User: The target is an acetyltransferase from Streptomyces.

Target sequence: MEVRVGYPKIRRITAGDTLRILCGDEALTHRVSAVKEYDSFTALLDAEDPAAIGGMDMTRDELVAAIREIYPPEKEALGVFALHLAPTRAVG

Starting nanobody, numbered sequentially: QVQLQESGGGLVMTGGSLRLSCAVSGRTSSITIVAWFRQAPGKEREFVSGMLLSSGRTYSADSVKDRFTISRDKTKNTVYLQMNSLKPEDTAVYYCAAGNPEESLRIFSVANMDYWGQGTQVTVSS

In silico complex, binder last:
Amino acid sequence: MEVRVGYPKIRRITAGDTLRILCGDEALTHRVSAVKEYDSFTALLDAEDPAAIGGMDMTRDELVAAIREIYPPEKEALGVFALHLAPTRAVG
Amino acid sequence: QVQLQESGGGLVMTGGSLRLSCAVSGRTSSITIVAWFRQAPGKEREFVSGMLLSSGRTYSADSVKDRFTISRDKTKNTVYLQMNSLKPEDTAVYYCAAGNPEESLRIFSVANMDYWGQGTQVTVSS
Repeated sequence: MEVRVGYPKIRRITAGDTLRILCGDEALTHRVSAVKEYDSFTALLDAEDPAAIGGMDMTRDELVAAIREIYPPEKEALGVFALHLAPTRAVG
Repeated sequence: QVQLQESGGGLVMTGGSLRLSCAVSGRTSSITIVAWFRQAPGKEREFVSGMLLSSGRTYSADSVKDRFTISRDKTKNTVYLQMNSLKPEDTAVYYCAAGNPEESLRIFSVANMDYWGQGTQVTVSS
């Protein structure tokens, strides 16, 4: 699952769309299976499993603390989007 | 611009230890996070361990959190990965990465990494 701020380009994403994620000299392709919008990071974290957000074992409180350290609060006002992904296809 | 250079990889026996180094140079004020990733042949690059540079707070993947430790020497602008109790499954190319999370709220997502090192090979034999 990818979690994004609701910039205009993110708000246009729908189920069935393809995301390309660059990883050094590789591109990883994912298909969006679902899009869910939330009013805040905490609303998203209450509804989604933190383990599904990433491959790291951050507790809910740790993830909130990290987000608050990195992102200013006004970013939340754009909306917080959960992008659920189908399996990747390696391009290498 | 930020440059990252990994070192310290090599061949080690199962149960052994290795310490990787990542020399960070350039305009370091443009990054807020640093992380280690790894990639085994035929697999996707995966997060290993990361640090928020302002607080020094660290995070690690479940598979390594009791065995690997990320640390930083501010005076040398160097980030380390201490790897203990190594397993054959840890065999991979290890990459140092750094960025400023603008794209993803998954803080240590590859999408947030603007700079990557060339990688250093770690091979764990039985």

Model: The structures here are predicted, and every verdict on binding is computed from them rather than measured.

User: In the first trial, do S55R, P101T and R106P weaken or strengthen binding?

Model: They weaken it, by prediction. Originally, Ser55 hydrogen-bonds to target Glu69, Pro101 rests against target Ile70 and Tyr71, and Arg106 forms a salt bridge with target Glu2. Proline cannot keep that bridge, but the variant has no reliable pose to show which replacement matters.

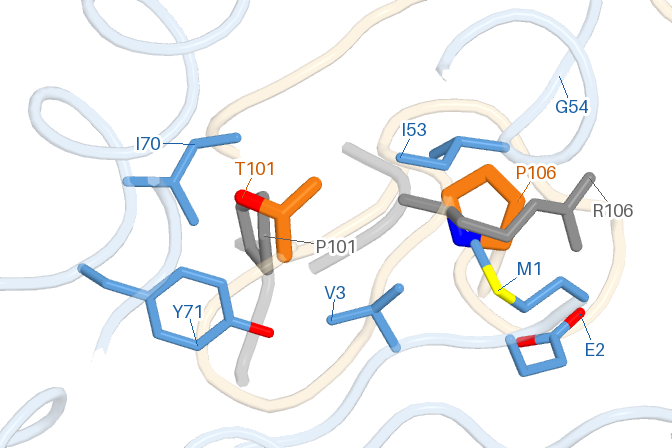
R106P and P101T with target Glu2, Ile53, Ile70 and Tyr71; old side chains are gray, new ones orange and target residues blue. Here and below, any dashes link polar atoms that lie close in one sampled model; only those that persist from model to model count as bonds in the text.

User: If the starting design acquires S55R and Y59D, which way would binding move?

Model: Downward, most likely, with placement uncertain. Tyr59 lies against target Met58 and Glu62, so aspartate may be repelled by that glutamate. Arg55 also gives up serine's hydroxyl.

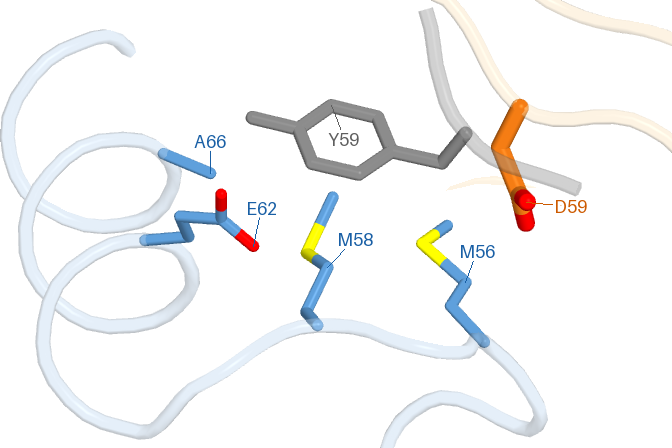
Y59D with target Met56, Met58 and Glu62.

User: Say whether L52F, S55D and S104T raise binding.

Model: They are predicted to lower it. Leu52 fits against target Ala66, Glu69 and Ile70, and Ser104 has a backbone hydrogen bond to target Tyr71. New contacts are unresolved, but phenylalanine could crowd that helix, and Asp55 could repel its Glu69.

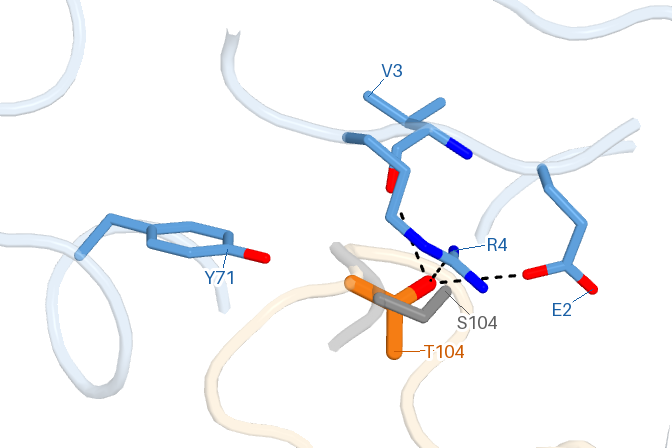
S104T with target Val3, Arg4 and Tyr71.

User: Could S55K, Y59A and V110E cost the binder some grip?

Model: No, the predicted grip tightens, and this becomes the current lead. Lys55 lies against target Glu69 in place of serine's hydrogen bonds, perhaps helped by its opposite charge. Ala59 keeps target Met58 but leaves Glu62. Glu110 trades packing on target Cys23 for a hydrogen bond to Gly24's backbone.

The pose also shifts, separating binder Asp62 from the like-charged target Asp57 and pairing binder Ser104 with target Val3. No single replacement can be credited.

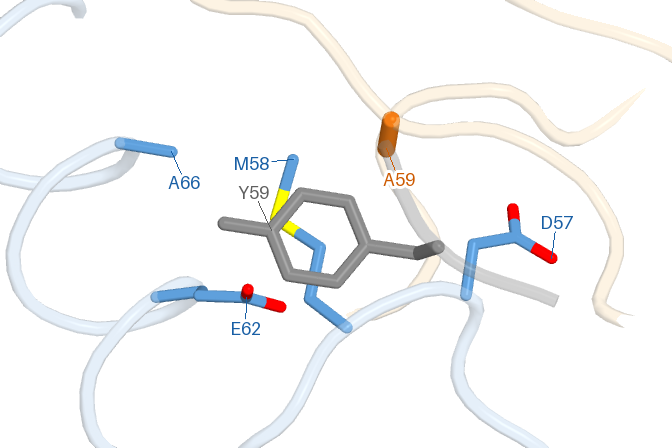
Y59A with target Asp57, Met58 and Glu62.

User: What is the expected affinity change with L52Q and E110M?

Model: A large decrease, with no dependable pose. Glutamine puts a polar group where leucine covers target Ala66 and Ile70, and methionine cannot reproduce Glu110's hydrogen bond. Either might contribute.

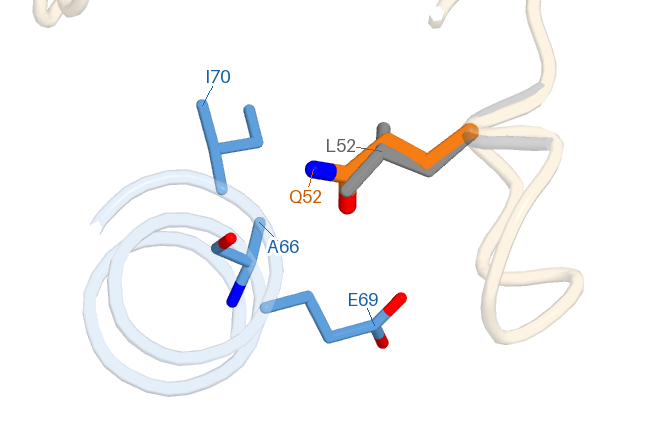
L52Q, laid onto the earlier pose, with target Ala66, Glu69 and Ile70.

User: Do L52Y and E103W leave the target bound more firmly than the current lead does?

Model: No, far less firmly, according to the prediction. Glu103 touches target Glu2 and Arg4 and hydrogen-bonds to Val3's backbone. Tryptophan removes a like-charge pairing with Glu2, but two bulky rings may be hard to accommodate; their positions remain unclear.

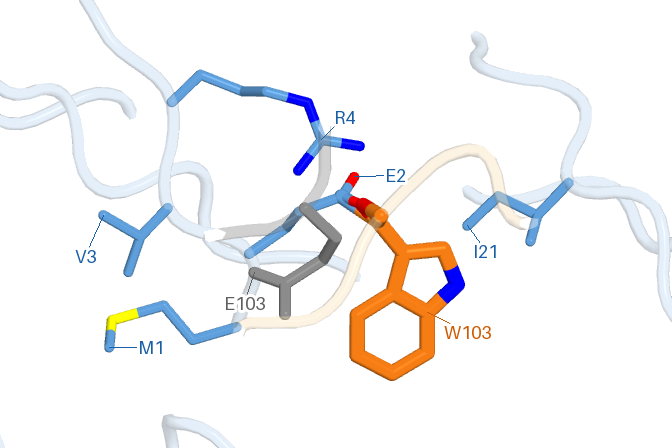
E103W with target Glu2, Val3 and Arg4.

User: Do E103D and A111L weaken or strengthen binding?

Model: They sharply weaken predicted binding. Aspartate keeps the charge with less reach, while leucine adds bulk where Ala111 only grazes target Ile21 and Leu22. Without a trustworthy pose, the cause stays open.

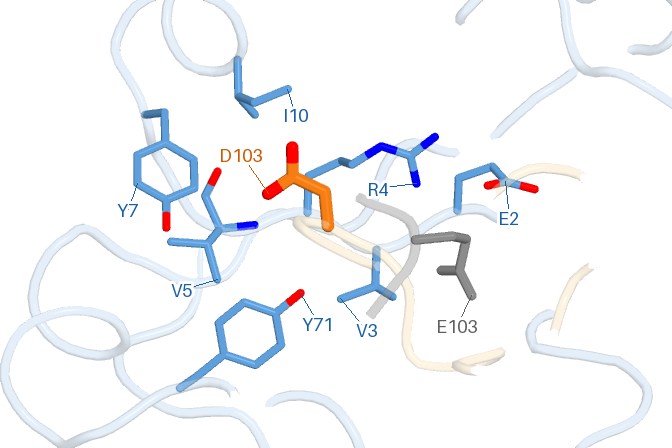
E103D, laid onto the earlier pose, with target Glu2, Val3 and Arg4.

User: Suppose the current lead acquires K55T and E110I. Where does binding go?

Model: Steeply downward, most likely, and the binder has no clear placement. Threonine lacks lysine's length and charge beside target Glu69, and isoleucine's side chain cannot hydrogen-bond to target Gly24.

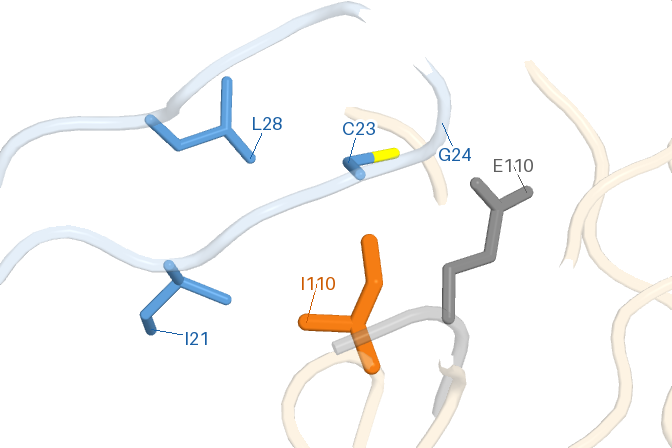
E110I with target Cys23, Gly24 and Leu28.

User: Say whether P101L, E102M and E103F raise binding.

Model: No, predicted binding falls a long way. In the current lead, Pro101 meets target Ile70 and Tyr71, and both glutamates touch target Arg4. The new arrangement is uncertain, but losing proline's rigidity and two acids near an arginine could unsettle CDR3.

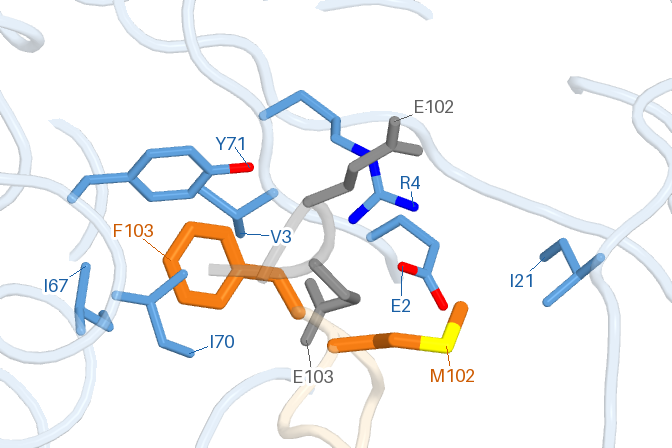
E103F and E102M with target Glu2, Val3 and Arg4.

User: Could K55D and S104W loosen the grip?

Model: Yes, the modelled grip loosens greatly, leaving no convincing pose. Ser104 nestles among target Val3, Phe41 and Tyr71, where tryptophan may be too large. Asp55 meanwhile reverses the charge next to target Glu69.

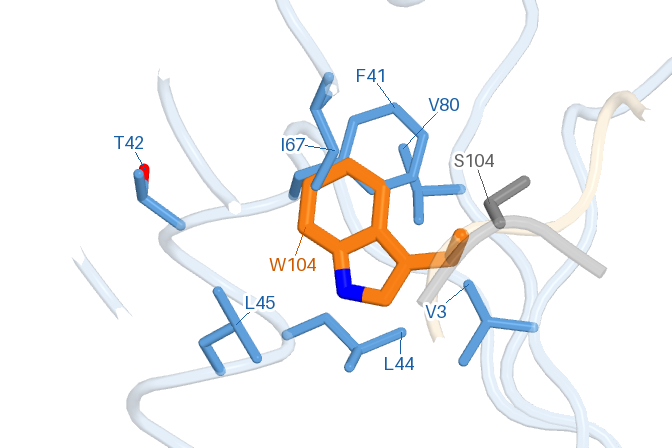
S104W, laid onto the earlier pose, with target Val3, Phe41 and Ile67.

User: What affinity change is expected from S104V and E110F?

Model: A large increase, making this the current lead. Val104 loses serine's hydrogen bond to target Tyr71, but keeps the backbone pairing with Val3 and adds Ile67 to its hydrophobic neighbours. Phe110 exchanges a hydrogen bond for packing against target Leu22 and Gly24. Binder Glu102 also gains a salt bridge to target Arg4. Better burial of nonpolar surface plausibly helps, though the replacements' shares are unknown.

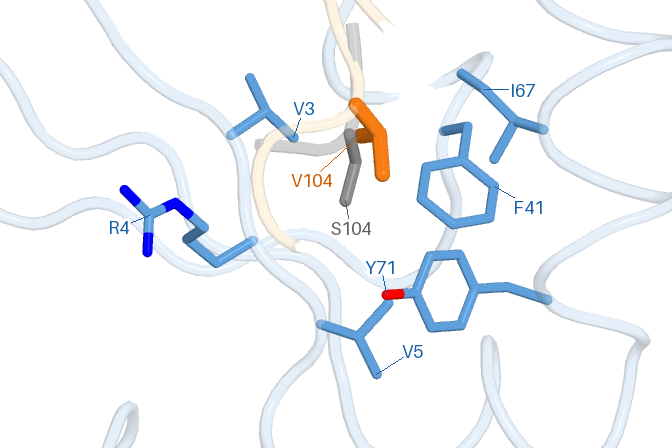
S104V with target Val3, Phe41, Ile67 and Tyr71.

User: With P101F, E102Q and V104F, is the target held more firmly?

Model: No, much less firmly in the prediction. Glutamine cannot keep Glu102's salt bridges to target Arg4 and Lys9. The rings may also overfill the places of Pro101, by target Ile70, and Val104, although no pose is reliable enough to tell.

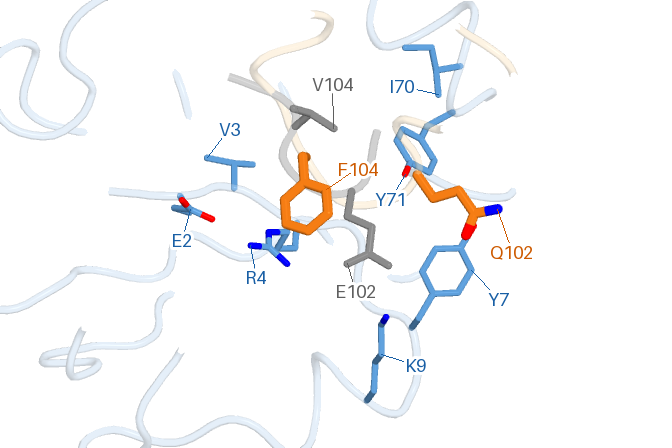
V104F and E102Q, laid onto the earlier pose, with target Val3, Arg4, Lys9 and Tyr71.

User: Do A59P and F108V weaken or strengthen binding?

Model: The prediction is a severe weakening, with the docking unresolved. Phe108 leans on target Met58, which Ala59 only brushes. Valine offers that methionine less surface, and proline may distort the binder's backbone.

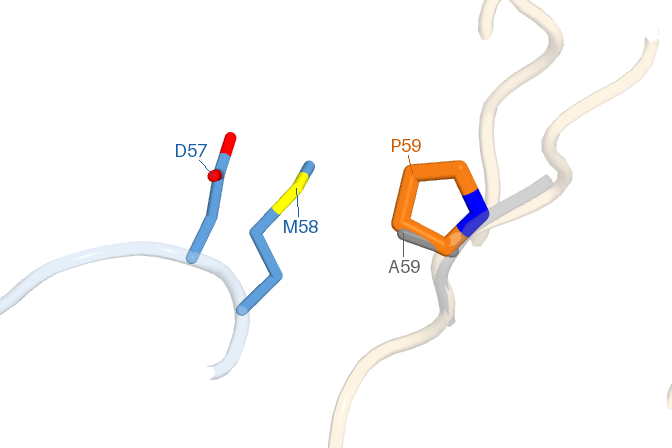
A59P, laid onto the earlier pose, with target Asp57 and Met58.

User: If the current lead takes A59I and I107T, which way would binding move?

Model: Far downward, most likely. Ile107 sits against target Ala66, Ile67 and Ile70, a hydrophobic patch probably ill suited to threonine's hydroxyl. Ile59 adds bulk near target Met58, but neither new side chain can be placed with confidence.

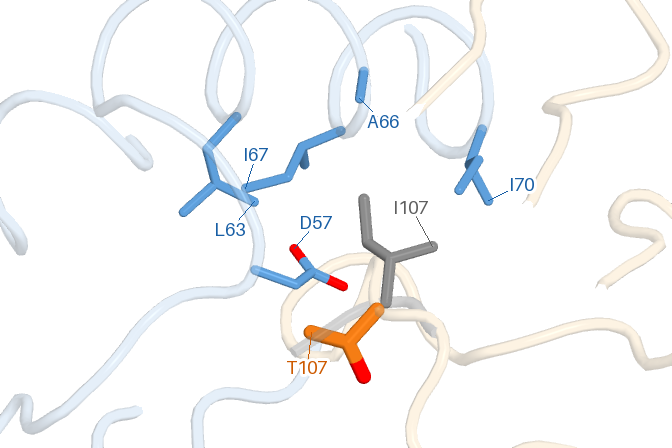
I107T, laid onto the earlier pose, with target Ala66, Ile67 and Ile70.

User: Say whether I33L, K55I and F110L raise binding.

Model: They don't; predicted binding drops heavily, and the pose becomes doubtful. Ile33 hardly reaches target Ile70, so the likelier costs are losing lysine's charge beside target Glu69 and the flat ring against target Leu22 and Gly24.

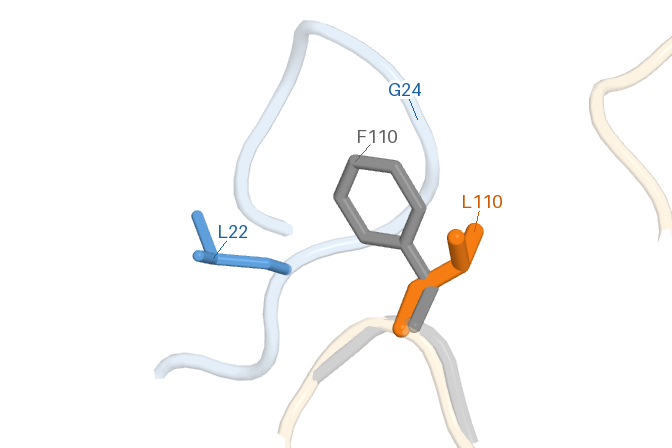
F110L, laid onto the earlier pose, with target Leu22 and Gly24.

User: Could V104S and S109G cost some grip?

Model: No, the computed grip tightens, giving a new current lead. The pose shifts, and the restored Ser104 leaves valine's hydrophobic site to touch target Arg4 and hydrogen-bond with Glu2 and Tyr71. Binder Leu105 now occupies that site and pairs with target Val3.

Position 109 has no steady target contact before or after. Glycine might let the loop rearrange, but its effect is not isolated.

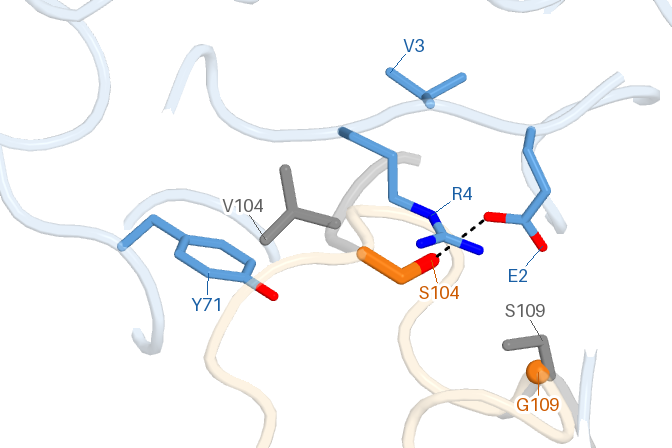
V104S and S109G, with the old binder laid onto the new pose, and target Glu2, Val3, Arg4 and Tyr71.

User: What is the expected affinity change for T58M, E103Y and F110V?

Model: A large decrease, with no credible pose. Glu103 now forms salt bridges with target Arg4 and Lys9, which tyrosine cannot. Valine offers less surface than Phe110 to target Cys23 and Leu28. Binder Thr58 only skims target Met58, so its contacts explain little.

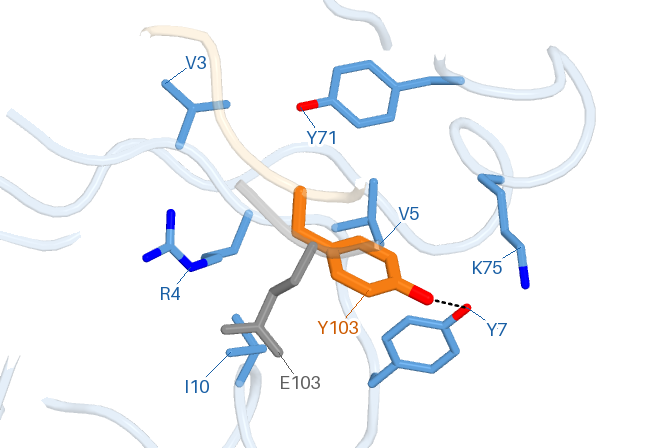
E103Y with target Arg4, Val5, Tyr7 and Ile10.

User: Which design is best overall, and what does this target want?

Model: The design from trial 16, with a confident modelled interface and far better predicted binding than the start. It carries S55K, Y59A, S109G and V110F.

Final sequence: QVQLQESGGGLVMTGGSLRLSCAVSGRTSSITIVAWFRQAPGKEREFVSGMLLSKGRTASADSVKDRFTISRDKTKNTVYLQMNSLKPEDTAVYYCAAGNPEESLRIFGFANMDYWGQGTQVTVSS

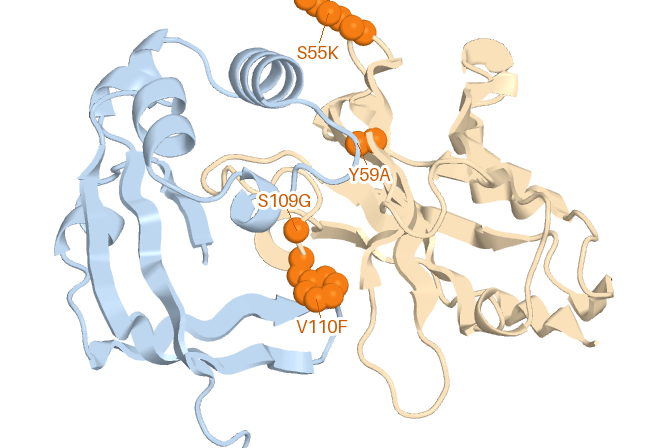
The final complex, with the target pale blue, the binder pale orange and changed side chains as orange spheres.

The predictions favor a CDR3 that pairs its backbone with target Val3 and Val5, placing Leu105 against target Phe41, Ile67 and Tyr71. Around this, they favor complementary charges: binder Glu103 for target Arg4 and Lys9, and binder Arg106 for target Glu2.

The target helix at 66 to 70 suits aliphatic side chains at binder positions 52 and 107, with Lys55 and Arg57 beside its Glu69. Positive charge alone may not suffice, since both Arg55 variants fare worse. Small Ala59 suits target Met58, and aromatic Phe110 suits target Cys23 and Leu28.

The predictions argue against large rings at binder positions 52, 103 and 104, aspartate at 55, and removing the CDR3 salt bridges. These preferences remain inferences, because every trial changes several residues together.